Substitutions in an antibody Fv against a DUF2853 family protein

An arginine at the end of a helical stretch was the most distinctive residue of the site on this target, a DUF2853 family protein. Arginine offers a partner both a positively charged tip and a long hydrocarbon stem to pack against. The binder was an antibody Fv, made of a heavy and a light variable domain. Every structure described here was predicted, and every binding outcome was computed from those structures rather than measured.

Target sequence: MSVNYADDIKRYQPNVDDKVVAAIVKHLGIALRSADASLVSCSSKDELATVRESWLKKKLGLTDDDAKLDKVIADVCTTMKAETRKSRVTFYYLIAEKTGKLASLAGA

Starting design: VH: QITLKESGPTLVKPTQTLTLTCTVSGFSLTESEVHWIRQPPGKALEWLGVIDWNDDKAYNAAFMSRLTITKDNSKNQVVLTMNNMDPVDTATYYCARVLDVFGPNDYWGQGTLVTVSS VL: DIQMTQSPSSLSASVGDRVTITCKASQDVDDVLAWYQQKPGKAPKLLIYDASSRFTGVPDRFSGSGYGTDFTFTISSLQPEDIATYFCQQYDLLPDTFGQGTKLEIK

This is the structural model for those sequences.
Amino acid sequence: MSVNYADDIKRYQPNVDDKVVAAIVKHLGIALRSADASLVSCSSKDELATVRESWLKKKLGLTDDDAKLDKVIADVCTTMKAETRKSRVTFYYLIAEKTGKLASLAGA
Amino acid sequence: QITLKESGPTLVKPTQTLTLTCTVSGFSLTESEVHWIRQPPGKALEWLGVIDWNDDKAYNAAFMSRLTITKDNSKNQVVLTMNNMDPVDTATYYCARVLDVFGPNDYWGQGTLVTVSS
Amino acid sequence: DIQMTQSPSSLSASVGDRVTITCKASQDVDDVLAWYQQKPGKAPKLLIYDASSRFTGVPDRFSGSGYGTDFTFTISSLQPEDIATYFCQQYDLLPDTFGQGTKLEIK
Repeated sequence: MSVNYADDIKRYQPNVDDKVVAAIVKHLGIALRSADASLVSCSSKDELATVRESWLKKKLGLTDDDAKLDKVIADVCTTMKAETRKSRVTFYYLIAEKTGKLASLAGA
Repeated sequence: QITLKESGPTLVKPTQTLTLTCTVSGFSLTESEVHWIRQPPGKALEWLGVIDWNDDKAYNAAFMSRLTITKDNSKNQVVLTMNNMDPVDTATYYCARVLDVFGPNDYWGQGTLVTVSS
Repeated sequence: DIQMTQSPSSLSASVGDRVTITCKASQDVDDVLAWYQQKPGKAPKLLIYDASSRFTGVPDRFSGSGYGTDFTFTISSLQPEDIATYFCQQYDLLPDTFGQGTKLEIK
């Protein structure tokens, strides 16, 4: 395994659950093998809508309205604002943490 | 036993569309990536594209305008479609499995030679 | 795209010799590199993955090493059945890219 996603997450959360990281890597699949697709642009409305629909709604099973889910995404964008190159794995991990979904991902 | 086998035409005319089918056995397309890779005679292997367990796809930019990969999980088939074939596209075409997300191509089909000529 | 450059392009060696082939990536690929054996008219066979891990059933005489951009593949004692073309592949970033191959012959 050539990339240590947990190290990037540790800048925000020192107690990284490796089972959650593995679940996110499985979910993201081939996107992680693209330099551009492995990063998140918080200025791209289309990209953030994809995160809302695919990650928050479909995978995490959140049923809140779009405005509330978009607020979660915006909060993570703010948390990561110091990073110009935002790791998609870290972004997805922080969303799962903020929405209380880490345990369900780890228990898969 | 894990197997992959490419099938389809071995001769196409320039401008025609190539359709190749990769039939797999011994593993599930809902748990694996399948890649398409070709080898022109006497030359290096060229990666064409991939389809994963989520039906997500990626294509080599050099071919993406004329390349489509689809699959049918229930038939254990992955299909490559390549439009507007040209004699330079003459090659042996392989489908291959990926061991995991960051894995190598651990199992390959036997390959099928596709010749593009009038 | 990440270019993979192999050296040498061809090589003659005797049975029992130690054979070394190198592969250089145009940018850092960590250890995300594989080595394949391909015999004429056959599909490639995976030998080494993640730079140094031997695939199932691959004899101990085959090994790999390296990290970053410079990688080495070694056959410790060449056997007659090892006549083939060998090539590397990076699978760190898409598109996957392959070295041009090293044709190995027994003299």

Residues are numbered sequentially along each chain, not by an antibody scheme. In the starting model the arginine, target R33, faced CDR-L3. Light D96 formed a salt bridge with it, the backbones of light Y91 and L94 hydrogen bonded to it, and light L93 lay against the neighbouring target S34. In CDR-H2, heavy V50, D52 and D56 gathered around target I30, while heavy W53 and N54 bonded to the backbone of target K26 and H27, respectively. Heavy F102, in CDR-H3, rested on target Y5, V25, L32 and R33. Each variant was made from the baseline, meaning the best design up to that point, and was compared with it.

Variant 1. Introducing light V32L into the binder left its predicted affinity for the target about the same. The valine, in CDR-L1, had rested against target S2, whereas the longer leucine only grazed target M1. Both contacts involved the very start of the target chain, and chain ends are often mobile, so neither may have been worth much. The starting design remained the baseline.

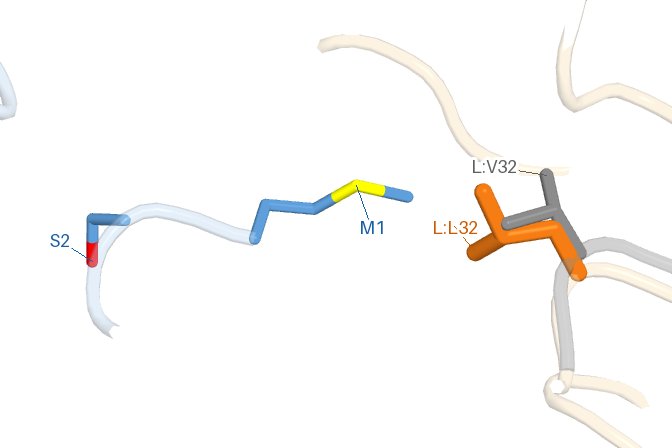
Light V32L near target M1 and S2, with the old side chain in gray, the new one in orange and the target's residues in blue. Only one of the repeated predictions is pictured each time, with dashes for its possible hydrogen bonds; the text follows the consensus of the predictions, so the two can differ.

Variant 2. Light L94E rendered the binder far less potent at binding the target in the prediction. This CDR-L3 leucine had packed against target R33 and shared a backbone-to-backbone hydrogen bond with it. With glutamate the complex could not be modelled with confidence, so the new contacts were unknown. An acid beside an arginine can look attractive, but the result suggested that this position served as a nonpolar surface, and that a further negative charge near light D96 was no substitute. The leucine was kept.

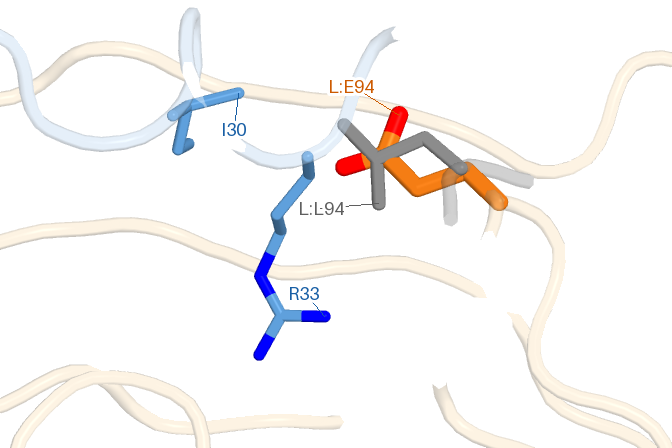
Light L94E, shown with target I30 and R33.

Variant 3. Heavy W53F, compared with the baseline, was predicted to roughly preserve affinity for the target. The CDR-H2 tryptophan had lain against target K26 and G29 and hydrogen bonded to the K26 backbone. Phenylalanine, whose smaller ring has no hydrogen bond donor, retained only the packing on target K26, and light V32 also lost its contact with target S2. An aromatic ring against the lysine therefore seemed to be enough. With no gain, the substitution was not carried forward.

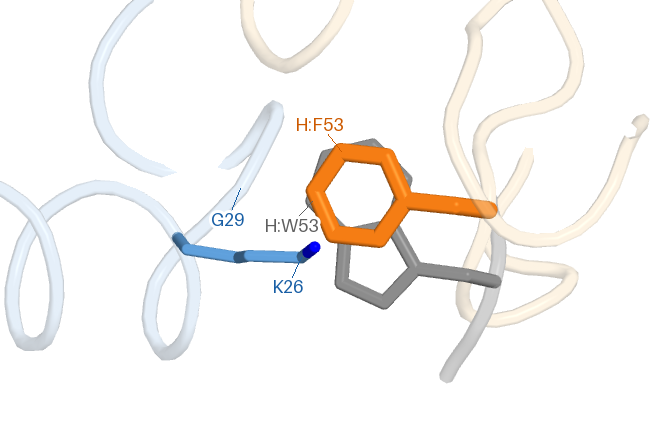
Heavy W53F, shown with target K26 and G29.

Variant 4. Introducing light L94Y decreased the binder's computed affinity for the target. The variant gave no reliable binding geometry to set beside the leucine's packing and backbone bond with target R33. Tyrosine has plenty of nonpolar surface, but it is longer, flatter and polar at the tip. Taken with the glutamate result, this suggested that the position suited both the shape and the aliphatic character of leucine. The baseline was unchanged.

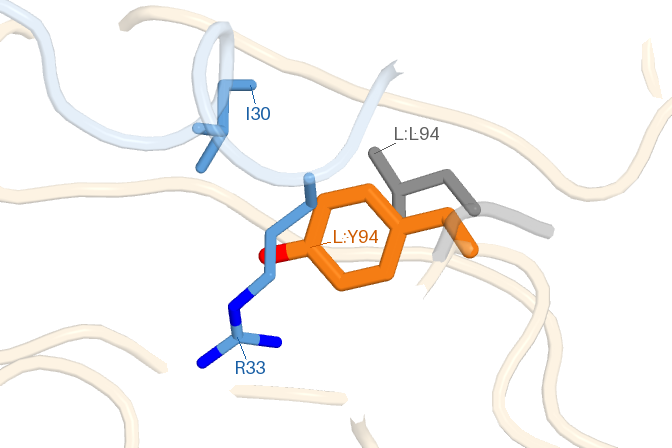
Light L94Y, shown with target I30 and R33.

Variant 5. Light D31W made the binder neither much more nor much less potent in the model. The CDR-L1 aspartate had only brushed target S2, and the tryptophan did the same despite its size. A large hydrophobic side chain generally helps when there is a surface to bury it against, and this one apparently found none at the rim of the site. It was not retained.

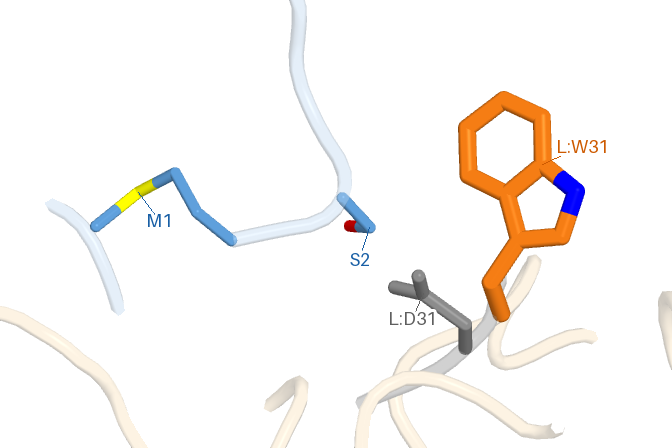
Light D31W, shown with target M1 and S2.

Variant 6. Heavy A58S, compared with the baseline, was predicted to enhance affinity for the target. Alanine and serine at this CDR-H2 position both made only glancing contact with target I30, and elsewhere light V32 came away from target S2. The contacts did not explain the gain. The added hydroxyl may have suited a partly exposed position or steadied the loop around target I30, but that was conjecture. The variant carrying heavy S58 became the baseline.

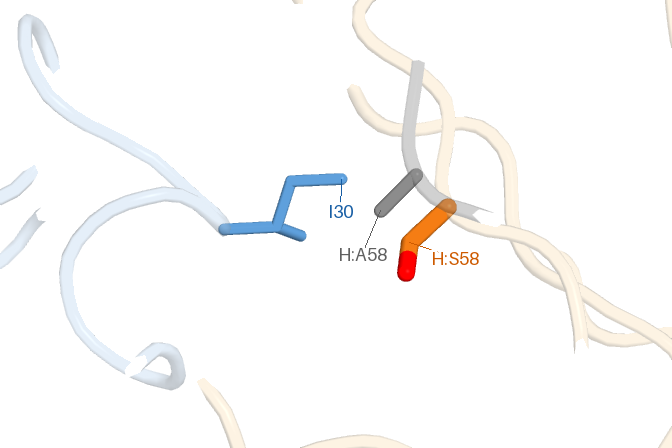
Heavy A58S, shown with target I30.

Variant 7. Introducing heavy H35L greatly decreased predicted affinity for the target. The CDR-H1 histidine had scarcely touched target R33, yet with leucine no dependable model of the complex emerged. In antibodies this position commonly lies at the floor of the binding site, close to where the heavy and light domains meet. The polar ring may therefore have supported the surroundings of the arginine in a way that leucine could not. Its slight direct contact was a poor guide to its importance, and the histidine stayed.

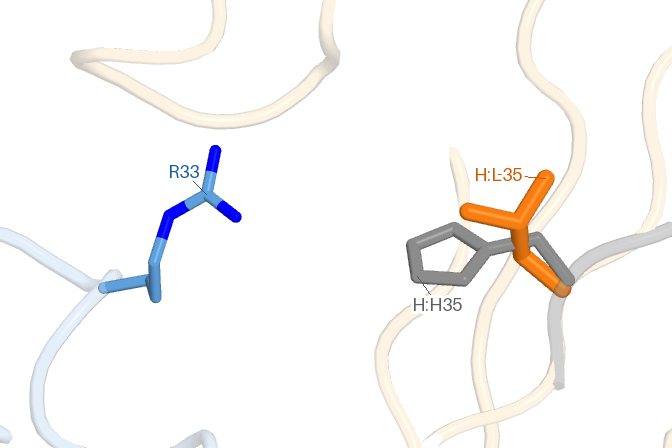
Heavy H35L, shown with target R33.

Variant 8. Heavy T30K left the binder's modelled potency essentially where it was. Both threonine and lysine at this CDR-H1 position were barely within reach of target K26, and heavy D56 lost its packing on target I30. Bringing one lysine toward another carried no evident penalty, probably because the flexible side chains could keep their charges apart in solvent. The substitution was not adopted.

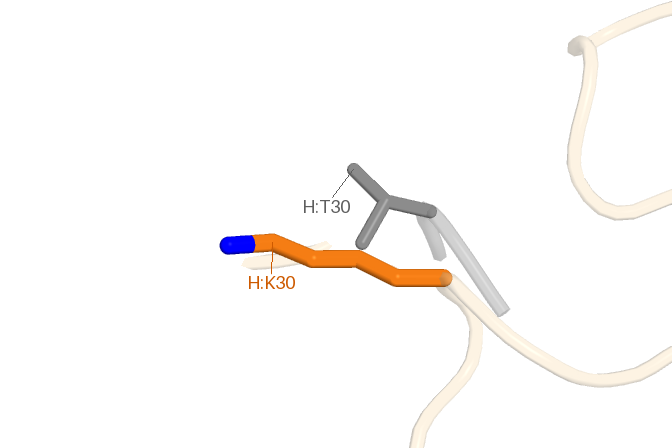
Heavy T30K, with no target residue close enough to be drawn.

Variant 9. Light D92L, set against the baseline, was predicted to raise affinity for the target. The CDR-L3 aspartate had made only marginal contact with target R33, whereas the leucine hydrogen bonded to it through its own backbone. The heavy chain adjusted too: heavy E33 gained packing on target I30, and heavy F102 left target V25 and G29 for target Y5, a contact present at the start but absent from the baseline. A leucine side chain cannot form hydrogen bonds, so its effect was probably indirect, perhaps through a better seating of the loop around the arginine. Light L92 joined heavy S58 in the baseline.

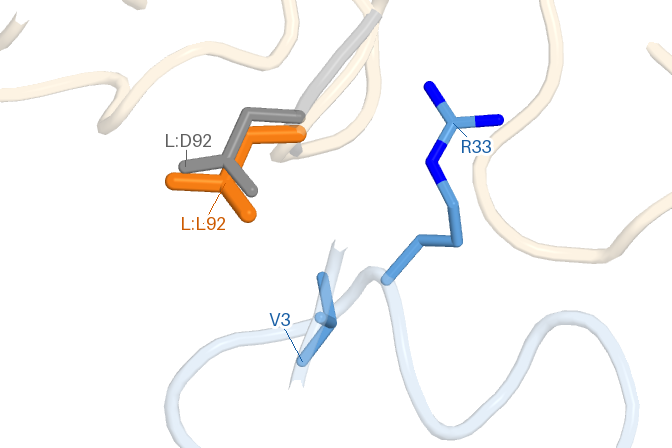
Light D92L, shown with target V3 and R33.

Variant 10. Introducing heavy V101K sharply decreased the affinity computed for the target. In the baseline this CDR-H3 valine nestled against target V25, G29 and R33. The lysine merely skimmed target A22, V25 and K26, while heavy F102 moved off target Y5 and back onto V25 and G29. The likely costs were the loss of a compact nonpolar fit and the arrival of a positive charge near target K26 and R33. The valine was kept.

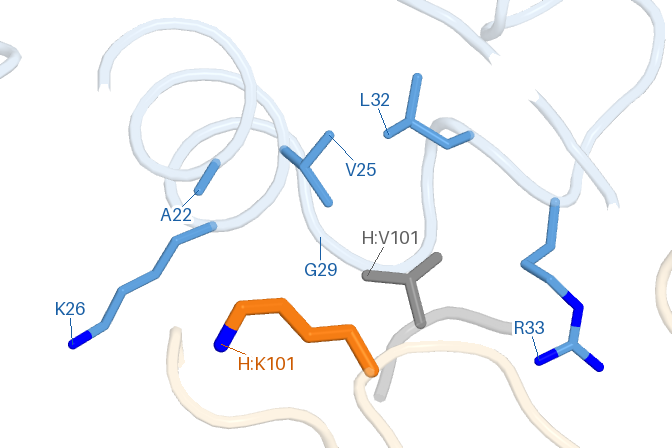
Heavy V101K, shown with target A22, V25, K26, G29, L32 and R33.

Variant 11. Light D30S rendered the binder neither appreciably more nor less potent, as predicted. Neither the aspartate nor the serine at this CDR-L1 position held a consistent contact with the target. Exchanging a charge for a small polar group presumably mattered little because the side chain faced mostly solvent. The baseline stayed as it was.

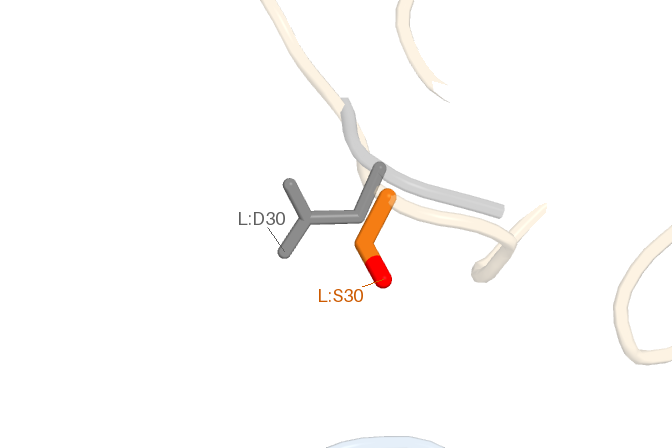
Light D30S, with no target residue near enough to be drawn.

Variant 12. Heavy V101F, compared with the baseline, was predicted to reduce affinity for the target. Phenylalanine kept the valine's contact with target V25 and reached target M1, but no longer packed against target G29 or R33. A glycine leaves a shallow patch of exposed backbone that a short, branched side chain can cover closely. Since the lysine had also given up those contacts, size and shape appeared to matter here as well as hydrophobicity. The substitution was dropped.

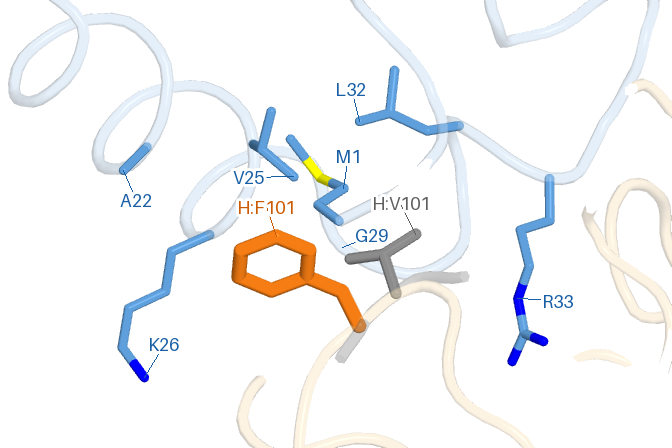
Heavy V101F, shown with target residues including M1, V25, G29 and R33.

Variant 13. Introducing light D31Y left expected affinity for the target about unchanged. Where the aspartate had grazed target S2, the tyrosine packed against target V3. Its neighbours were drawn in as well, with light D30 hydrogen bonding to the backbone of target V3 and light V32 resting on the same residue. As with tryptophan at this position, an aromatic ring brought no benefit, possibly because holding a flexible chain end cost about as much as the contacts returned. The tyrosine was not carried forward.

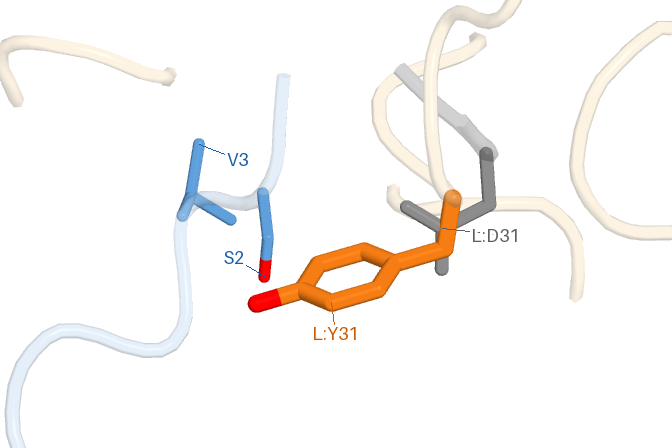
Light D31Y, shown with target S2 and V3.

Variant 14. Heavy W53Y left the binder about as potent as the baseline in the prediction. Tyrosine reproduced the tryptophan's packing on target K26 and its hydrogen bond to that residue's backbone. It did not cover target G29, and heavy E33 lost contact with target I30. Phenylalanine had been tolerated without the hydrogen bond, so the simplest reading was that any of these aromatic rings could serve against the lysine. The tryptophan remained.

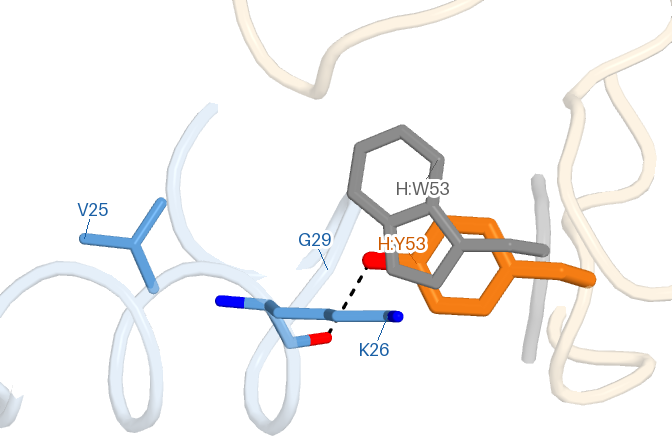
Heavy W53Y, shown with target V25, K26 and G29.

Variant 15. Light D96I, relative to the baseline, was predicted to lower affinity for the target. The CDR-L3 aspartate had formed the salt bridge with target R33, which the isoleucine hardly touched. CDR-H3 also rearranged: heavy V101 lost target V25, and heavy F102 traded target Y5 for V25 and G29 while gaining a hydrogen bond from its backbone to target R33. These contacts apparently did not make up for leaving an enclosed positive charge without its acidic partner. The aspartate was kept.

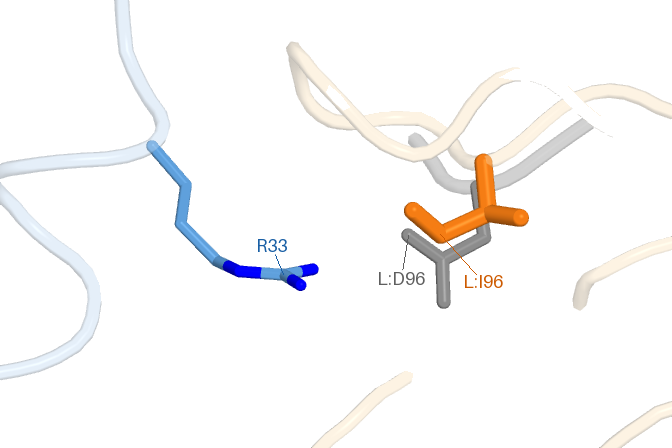
Light D96I, shown with target R33.

The best design overall was variant 9, which carried heavy A58S and light D92L. Its predicted binding was far better than that of the starting design, although its interface was modelled with only moderate confidence.

Final design: VH: QITLKESGPTLVKPTQTLTLTCTVSGFSLTESEVHWIRQPPGKALEWLGVIDWNDDKSYNAAFMSRLTITKDNSKNQVVLTMNNMDPVDTATYYCARVLDVFGPNDYWGQGTLVTVSS VL: DIQMTQSPSSLSASVGDRVTITCKASQDVDDVLAWYQQKPGKAPKLLIYDASSRFTGVPDRFSGSGYGTDFTFTISSLQPEDIATYFCQQYLLLPDTFGQGTKLEIK

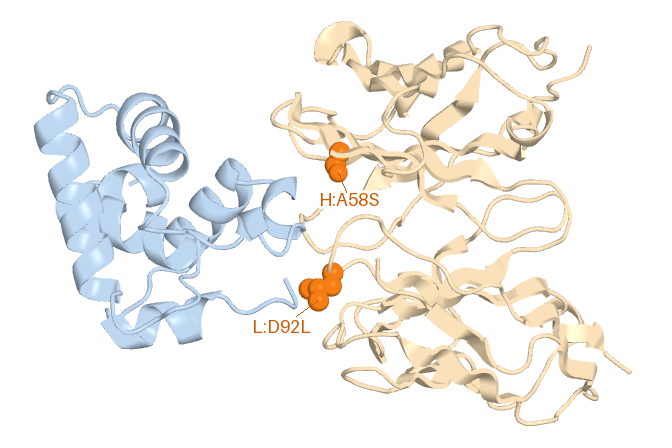
The whole final complex, with the target in pale blue, the binder in pale orange and the side chains changed by heavy A58S and light D92L as orange spheres.

The predictions favored a binder that enclosed target R33 with a mixture of chemistries: an acid at light 96 for the charge, a leucine at light 94 for packing, and hydrogen bonds from the backbone of light 91, 92 and 94. Acid was useful only in the proper place, since leucine outperformed aspartate at light 92 and glutamate at light 94. Histidine at heavy 35 was strongly preferred to leucine despite its slight contact. Against target V25 and G29 the models favored the small, branched valine at heavy 101, with heavy F102 covering target V3, Y5, L32 and R33 beside it.

Target I30 formed the other centre of the modelled interface, surrounded by heavy E33, V50, D52 and D56, with heavy D52 and N54 bonding to the target backbone. Those positions, like heavy F102, were never varied, so their preferences remained untested. Nearby, the predictions favored serine over alanine at heavy 58 and accepted tryptophan, phenylalanine or tyrosine at heavy 53. They gave no reward for the substitutions at heavy 30 or at light 30 to 32, even when contact with the target's N-terminus increased. They weighed against a long or bulky residue at heavy 101, an acidic or aromatic one at light 94, and nonpolar replacements for heavy H35 or light D96.